# Mutating a nanobody interface on an Actinomycetes signal peptidase I

The nanobody covered a patch of strands and loops on signal peptidase I from Actinomycetes, where exposed aromatic side chains lay among acidic and basic ones. All structures and effects described here were computed, not measured.

Target sequence: MSGNIYVGNAGKDAPLDSGWLLGHFKAADDPRHTDAVEVKWGIHPQGDERLEWVRGDERTALLVLVSGRFRMEFPERSVLLEKQGDYVVWGPGVDHSWFAEEESVLVTVRWPSVSGYAVARE

Starting nanobody sequence: QVQLVESGGGLVQAGGSLRLSCAASGYTSSIERIGWYRQAPGKERELVAGIIIERDTPYYADSVKGRFTISRDNAKNTVYLQMNSLKPEDTAVYYCAAKDRIYNPTIYWGQGTQVTVSS

The two are predicted to dock like this:
């Protein structure tokens, strides 16, 4: 890749790094390397789910629906994302899980992206 | 609490059919979805099929689409898995599972029923 510009396709790139497009885990000279934020392209077949809840994550996260029908579960509420552009934001320490009611594509952004804060990758 | 009891497993020839049943009892009014998972020796437990209760919408793993059908009998609080065109790779312990939305989102599991498909 030349200079400070990377051009790619999330469908091709994401599978190479467990869904991750951008974050601290990219090579140091890669334009996609940053400690500020990490970005995931999530592809979920219908019925896909996180059986074990994410607990103790100290990051803030944004999850945006690109396509499909995707349910986020929080201890006090359930949030259905069902239209392109529907999103949810949650702060540090909020336990969560999820279920794909239909084949779904999501962008997840969370921050910061630093070694030593990785509790569990989603 | 919810209790799940599976039945209908057994030995069947390849190409044959079986029907599994899962009877649910206890406090079931908050169940979000209910369905079937399976686990073959040395493999991780995997989704087979389920029903989203609120929408009465079935969903299936790709490996069973077109061969398996999940259905529900509300009067008997029972979920069925009709398994047709069975293959040796369908051999596994089949577990009924129910996801509760309200009670600290736990998953209730049955004890499992063995399905063995001989070639």
């Amino acid at each position: 890749m030349s200079g400070n510009i990377y051009v790619g396709n999330a469908g091709k790139d994401a599978p190479l790094d467990s869904g991750w497009l951008l974050g601290h885990f990219k090579a140091a000279d890669d334009p996609r390397h940053t400690d500020a934020v990490e970005v995931k392209w999530g592809i979920h077949p219908q019925g896909d789910e996180r059986l074990e809840w994410v607990r103790g994550d100290e990051r803030t996260a944004l999850l945006v629906l690109v396509s499909g029908r995707f349910r986020m579960e929080f201890p006090e509420r359930s949030v259905l994302l069902e239209k392109q552009g529907d999103y949810v934001v949650w702060g540090p320490g909020v336990d969560h899980s999820w279920f794909a009611e239909e084949e779904s594509v999501l962008v997840t952004v969370r921050w910061p992206s630093v070694s030593g804060y990785a509790v569990a990758r989603e | 609490q919810v209790q799940l009891v599976e039945s209908g497993g057994g030995l069947v020839q390849a190409g044959g059919s079986l029907r599994l049943s899962c009877a649910a009892s206890g406090y079931t009014s908050s169940i979000e979805r209910i369905g079937w998972y399976r686990q073959a020796p040395g493999k991780e437990r995997e989704l087979v099929a389920g029903i989203i209760i609120e929408r009465d919408t079935p969903y299936y793993a790709d490996s069973v689409k077109g061969r398996f059908t999940i259905s529900r009998d509300n009067a008997k609080n029972t979920v069925y898995l009709q398994m047709n065109s069975l293959k040796p790779e369908d051999t596994a312990v089949y577990y009924c599972a129910a996801k509760d939305r309200i009670y600290n989102p736990t998953i209730y599991w049955g004890q499992g029923t063995q399905v063995t498909v001989s070639s």

Numbering runs sequentially along each chain, without an antibody scheme. Each step mutated the current lead, initially the starting nanobody, and was compared with it.

## 1. Ile52Tyr

The binder's Ile52, in CDR2, rested against target Phe99 and Glu101. Ile52Tyr scored far below the starting design and was discarded. No reliable complex was predicted, possibly because the rigid ring was too bulky for this space.

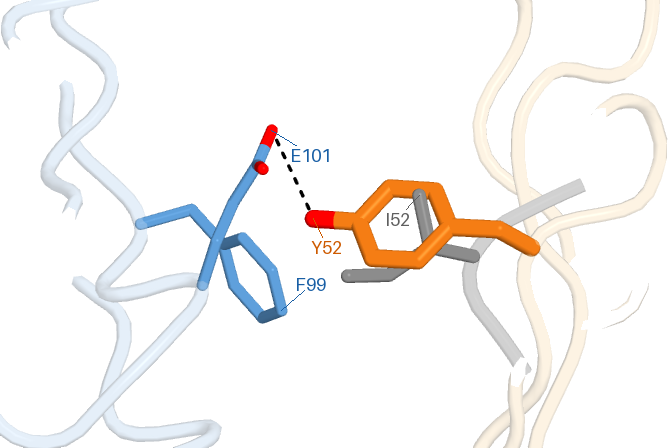
Ile52Tyr beside target Phe99 and Glu101, with the old side chain gray, the new one orange and target residues blue. Each close-up shows one of several predicted models, with close polar atoms joined by dashes; some don't hold up in repeat predictions, and the text doesn't count them.

## 2. Tyr59Gln

Tyr59Gln replaced a CDR2 ring that lay against target Gln46, Gly47 and Phe99. It was predicted to weaken binding greatly and was dropped. The binder's placement became uncertain, suggesting that glutamine could not replace the broad aromatic face.

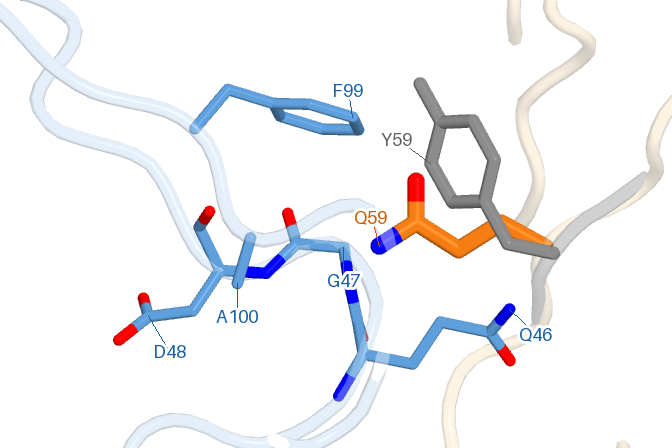
Tyr59Gln overlaid on the earlier pose, near target Gln46, Gly47 and Phe99.

## 3. Arg33Gly

In CDR1, Arg33 formed a salt bridge with target Glu49 and leaned on Phe99. Arg33Gly badly underperformed in silico and was rejected. It yielded no dependable pose, plausibly because glycine offered neither charge nor a side chain to pack.

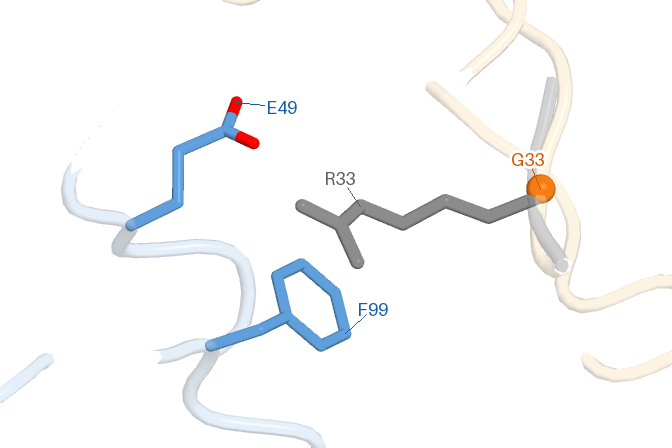
Arg33Gly overlaid on the earlier pose, with target Glu49 and Phe99.

## 4. Arg55Met

The binder's Arg55, in CDR2, formed salt bridges with target Glu101 and Glu102 while lying against the like-charged Arg69. Arg55Met was predicted to bind far worse and was set aside. The model found no convincing arrangement, so the two salt bridges probably outweighed any repulsion from Arg69.

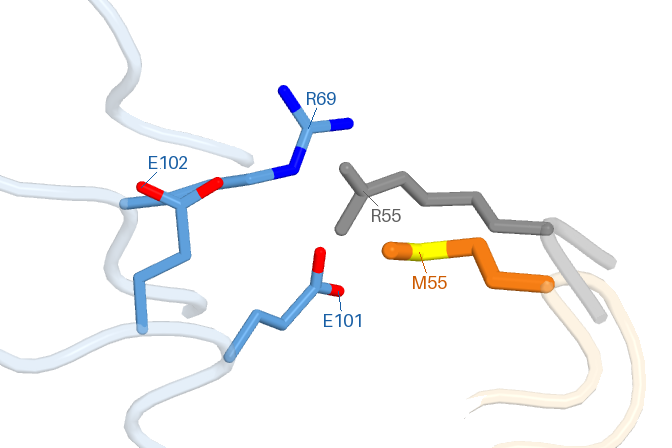
Arg55Met among target Arg69, Glu101 and Glu102.

## 5. Tyr59Arg

Tyr59Arg put a long cation in place of the ring covering target Gln46, Gly47 and Phe99. The variant scored far below the current lead and was discarded. With no trustworthy pose, even arginine's flat guanidinium group seemed a poor substitute for tyrosine.

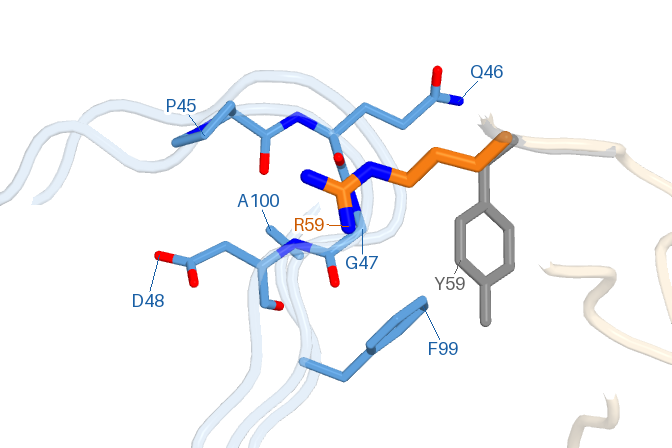
Tyr59Arg overlaid on the earlier pose, near target Gln46, Gly47 and Phe99.

## 6. Arg33Trp

Arg33Trp introduced a large aromatic group where arginine had engaged target Glu49 and Phe99. Predicted binding weakened sharply, and arginine stayed. The complex was again poorly defined. Since both glycine and tryptophan lacked a charge, losing the Glu49 salt bridge was a likely common cause.

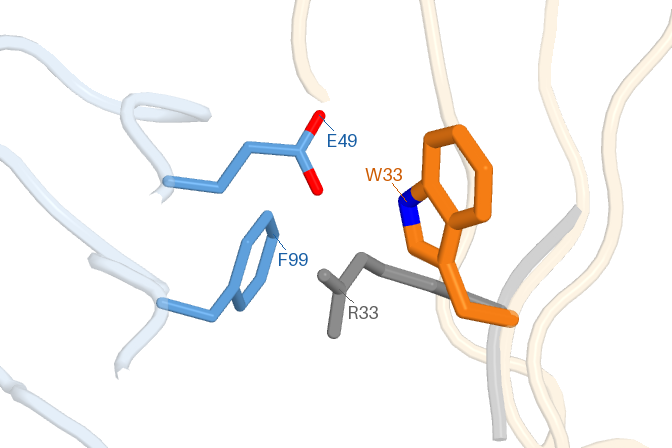
Arg33Trp overlaid on the earlier pose, with target Glu49 and Phe99.

## 7. Ile52Met

Ile52Met exchanged the branched side chain touching target Phe99 and Glu101 for an unbranched one. It outperformed the starting design in silico and became the current lead. Methionine kept the same partners, so no new contact explained the gain; its flexibility may have allowed a closer fit than isoleucine or tyrosine.

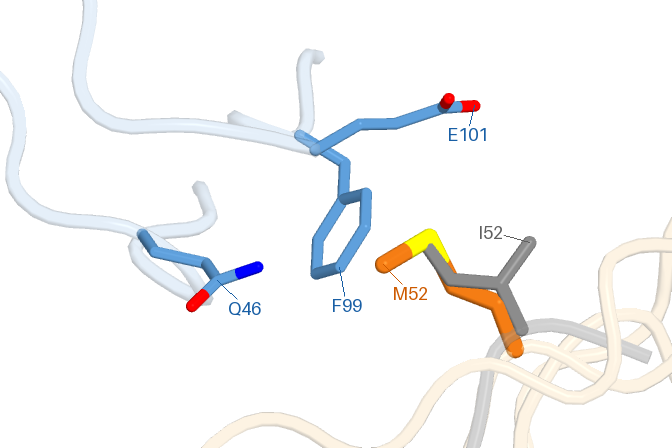
Ile52Met beside target Gln46, Phe99 and Glu101.

## 8. Glu32Asn

Glu32, in CDR1, paired with target Arg71 but also sat near the like-charged Glu73. Glu32Asn was predicted to bind worse and was not kept. Asparagine hydrogen-bonded to Glu73, but the Arg71 salt bridge disappeared, as did that between binder Arg55 and target Glu102. One hydrogen bond apparently did not repay these losses.

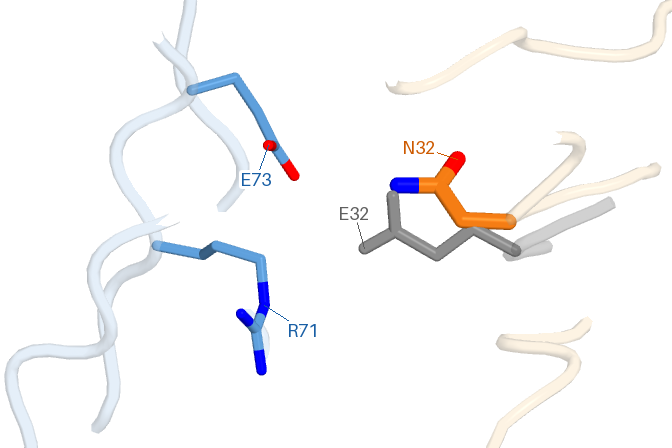
Glu32Asn with target Arg71 and Glu73.

## 9. Tyr59Asp/Ile107Leu

Tyr59Asp/Ile107Leu altered both the ring on target Gln46, Gly47 and Phe99 and a CDR3 residue touching target Leu51. The pair scored far below the current lead and was abandoned. No credible pose emerged, and this step alone could not apportion the loss.

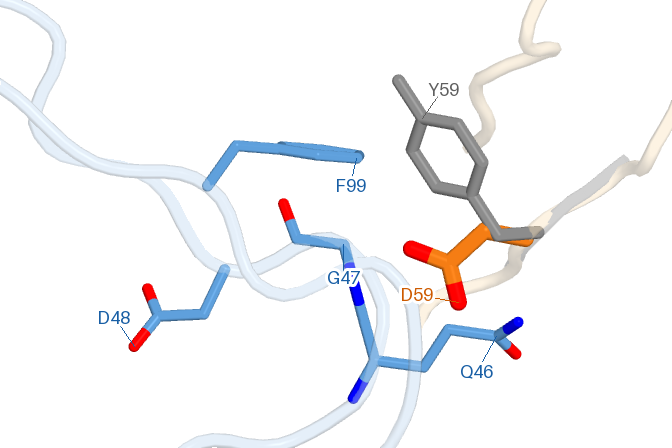
Tyr59Asp from the double mutant, overlaid on the earlier pose near target Gln46, Gly47 and Phe99.

## 10. Tyr59Asp

Tyr59Asp alone placed a short acid where tyrosine had met target Gln46, Gly47 and Phe99. It underperformed severely in silico and was rejected. The pose was again unreliable, so this mutation could account for the previous result, leaving Ile107Leu's effect unknown. Neutral, positive and negative replacements had all fared poorly, pointing to a need for the ring.

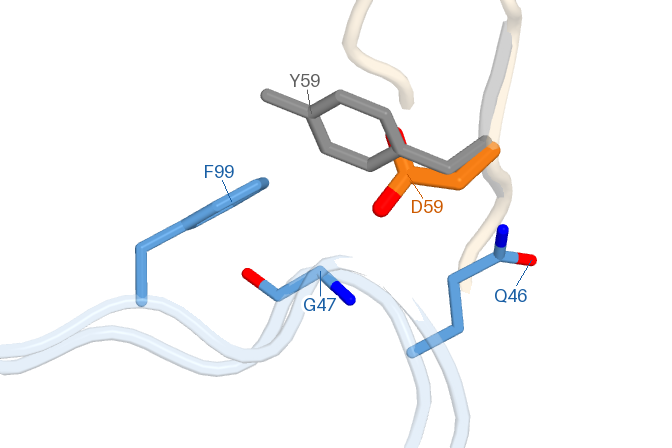
Tyr59Asp overlaid on the earlier pose, with target Gln46, Gly47 and Phe99.

## 11. Arg55Tyr

Arg55Tyr offered an aromatic ring where the binder's arginine had touched target Arg69 and bridged Glu101 and Glu102. Binding was predicted to be much weaker, and arginine was retained. As with methionine, the binder could not be placed with confidence, consistent with the two glutamates requiring a positive partner.

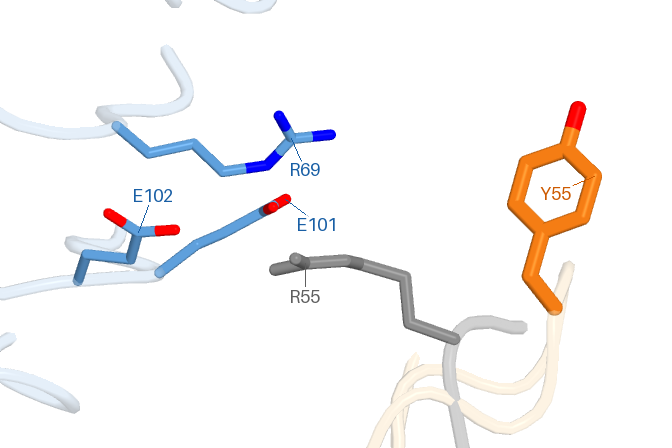
Arg55Tyr among target Arg69, Glu101 and Glu102.

## 12. Asn104Arg

Asn104, in CDR3, had no consistent contact with the target. Asn104Arg was predicted to strengthen binding and joined Met52 in the current lead. The arginine lay against target Trp53 and Arg77 and formed a salt bridge with Glu73. Its length and charge probably let it use surface that asparagine could not reach.

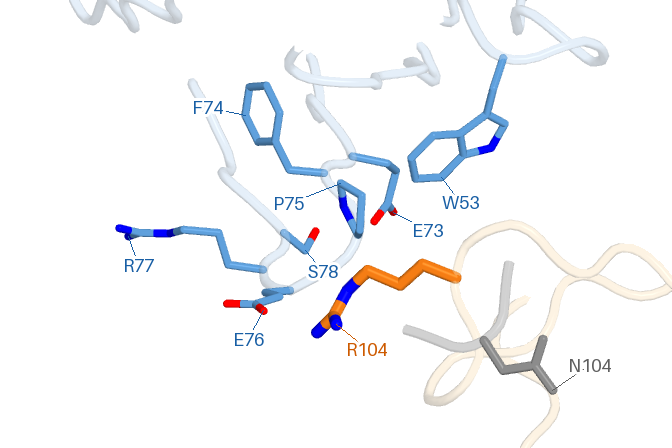
Asn104Arg, with the old binder overlaid on the new pose, near target Trp53, Glu73 and Arg77.

## 13. Ile34Met

Ile34Met changed a CDR1 residue that did not reliably touch the target. The variant scored about level with the current lead and was not adopted. Methionine made no lasting contact either, which probably explained the indifference.

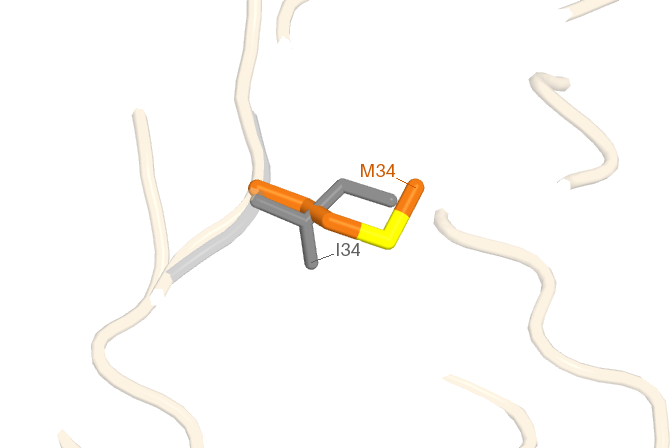
Ile34Met, with no target residue close enough to be drawn.

## 14. Pro105Tyr/Thr106Arg

Pro105Tyr/Thr106Arg changed two CDR3 neighbours: the proline rested on target Trp53, while the threonine had no stable partner. Predicted binding was essentially unchanged, and neither mutation was carried forward. Tyr105 touched target Trp53, Arg55, Pro75 and Asp95 and hydrogen-bonded to Asp95, whereas Arg106 remained unengaged. The contacts did not explain why this wider footprint brought no gain.

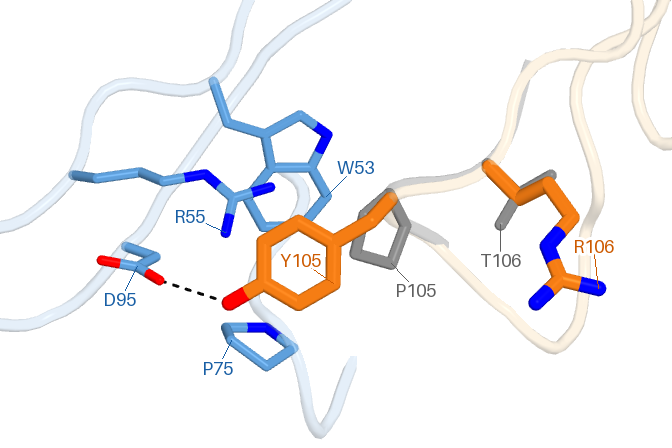
Pro105Tyr/Thr106Arg near target Trp53, Arg55, Pro75 and Asp95.

## 15. Arg104Leu

Arg104Leu substituted a hydrophobic side chain for the arginine engaging target Trp53, Arg77 and Glu73. It scored below the current lead, so arginine remained. Leucine, like the original asparagine, held no persistent contact, supporting the inference that this position needed reach and positive charge.

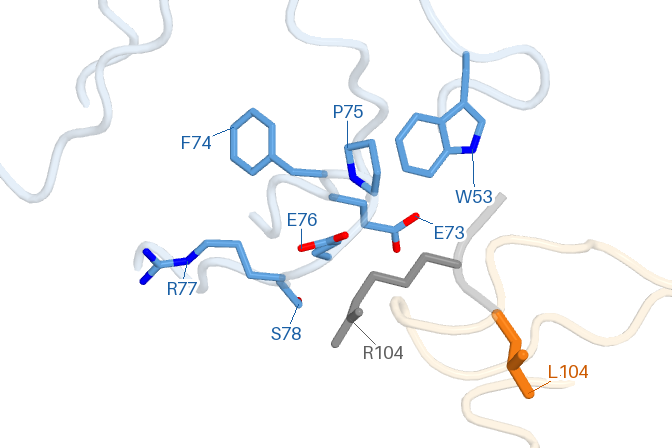
Arg104Leu near target Trp53, Glu73 and Arg77.

## 16. Tyr103Asp/Pro105Tyr

Tyr103Asp/Pro105Tyr changed a CDR3 tyrosine lacking regular target contact, together with the proline on target Trp53. The pair outperformed the current lead in silico, and both mutations were kept. Asp103 found no steady partner, while Tyr105 again touched target Trp53, Arg55, Pro75 and Asp95, hydrogen-bonding to the last. Those contacts had brought no gain alongside Thr106Arg, and neither mutation was tested alone, so the credit belonged to the pair.

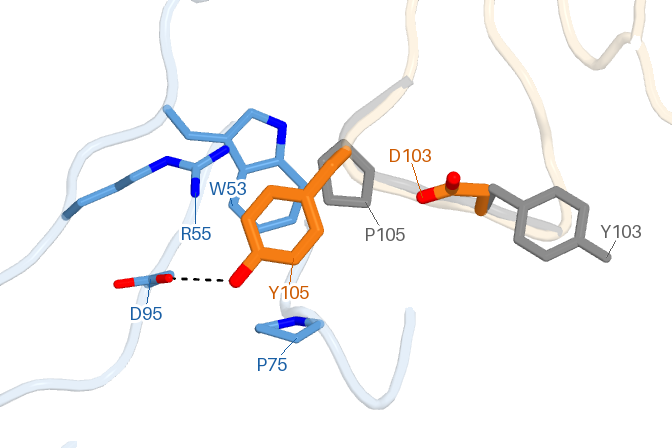
Tyr103Asp/Pro105Tyr near target Trp53, Arg55, Pro75 and Asp95.

## What the target favored

The best design, Ile52Met/Tyr103Asp/Asn104Arg/Pro105Tyr, had a confidently modelled interface and was predicted to bind far better than the starting nanobody.

Final sequence: QVQLVESGGGLVQAGGSLRLSCAASGYTSSIERIGWYRQAPGKERELVAGIMIERDTPYYADSVKGRFTISRDNAKNTVYLQMNSLKPEDTAVYYCAAKDRIDRYTIYWGQGTQVTVSS

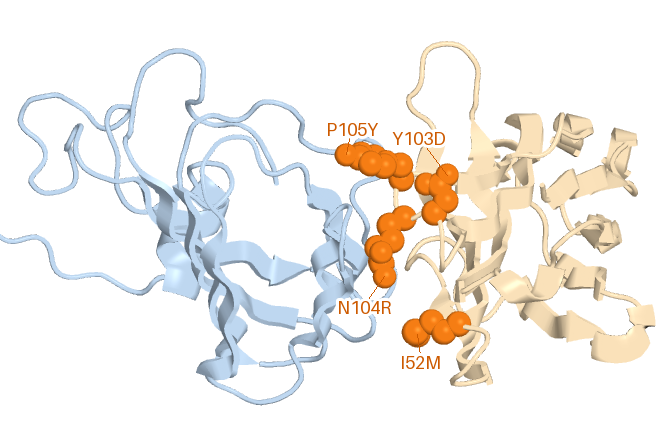
The final complex, with the target pale blue, the binder pale orange and mutated side chains as orange spheres.

The predictions favored binder arginines facing the target's glutamates: Arg33 at Glu49, Arg55 at Glu101 and Glu102, and Arg104 at Glu73. In the final model, Arg104 also made hydrogen bonds involving backbone atoms with target Trp53 and Pro75. Around target Phe99, the preference was for tyrosine at binder position 59 and a flexible, hydrophobic methionine at 52. Tyrosine at 105, spanning target Trp53 to Asp95, was favored in combination with Asp103.

Binder Tyr37, Ile107 and Trp109 covered target Leu51, although their individual importance was not established. Glutamate was preferred to asparagine at binder position 32, even though its salt bridge to target Arg71 was absent from the final model.

The predictions argued against neutralizing any of the three arginines, trading Tyr59 for a nonaromatic polar or charged residue, or placing a bulky ring at position 52.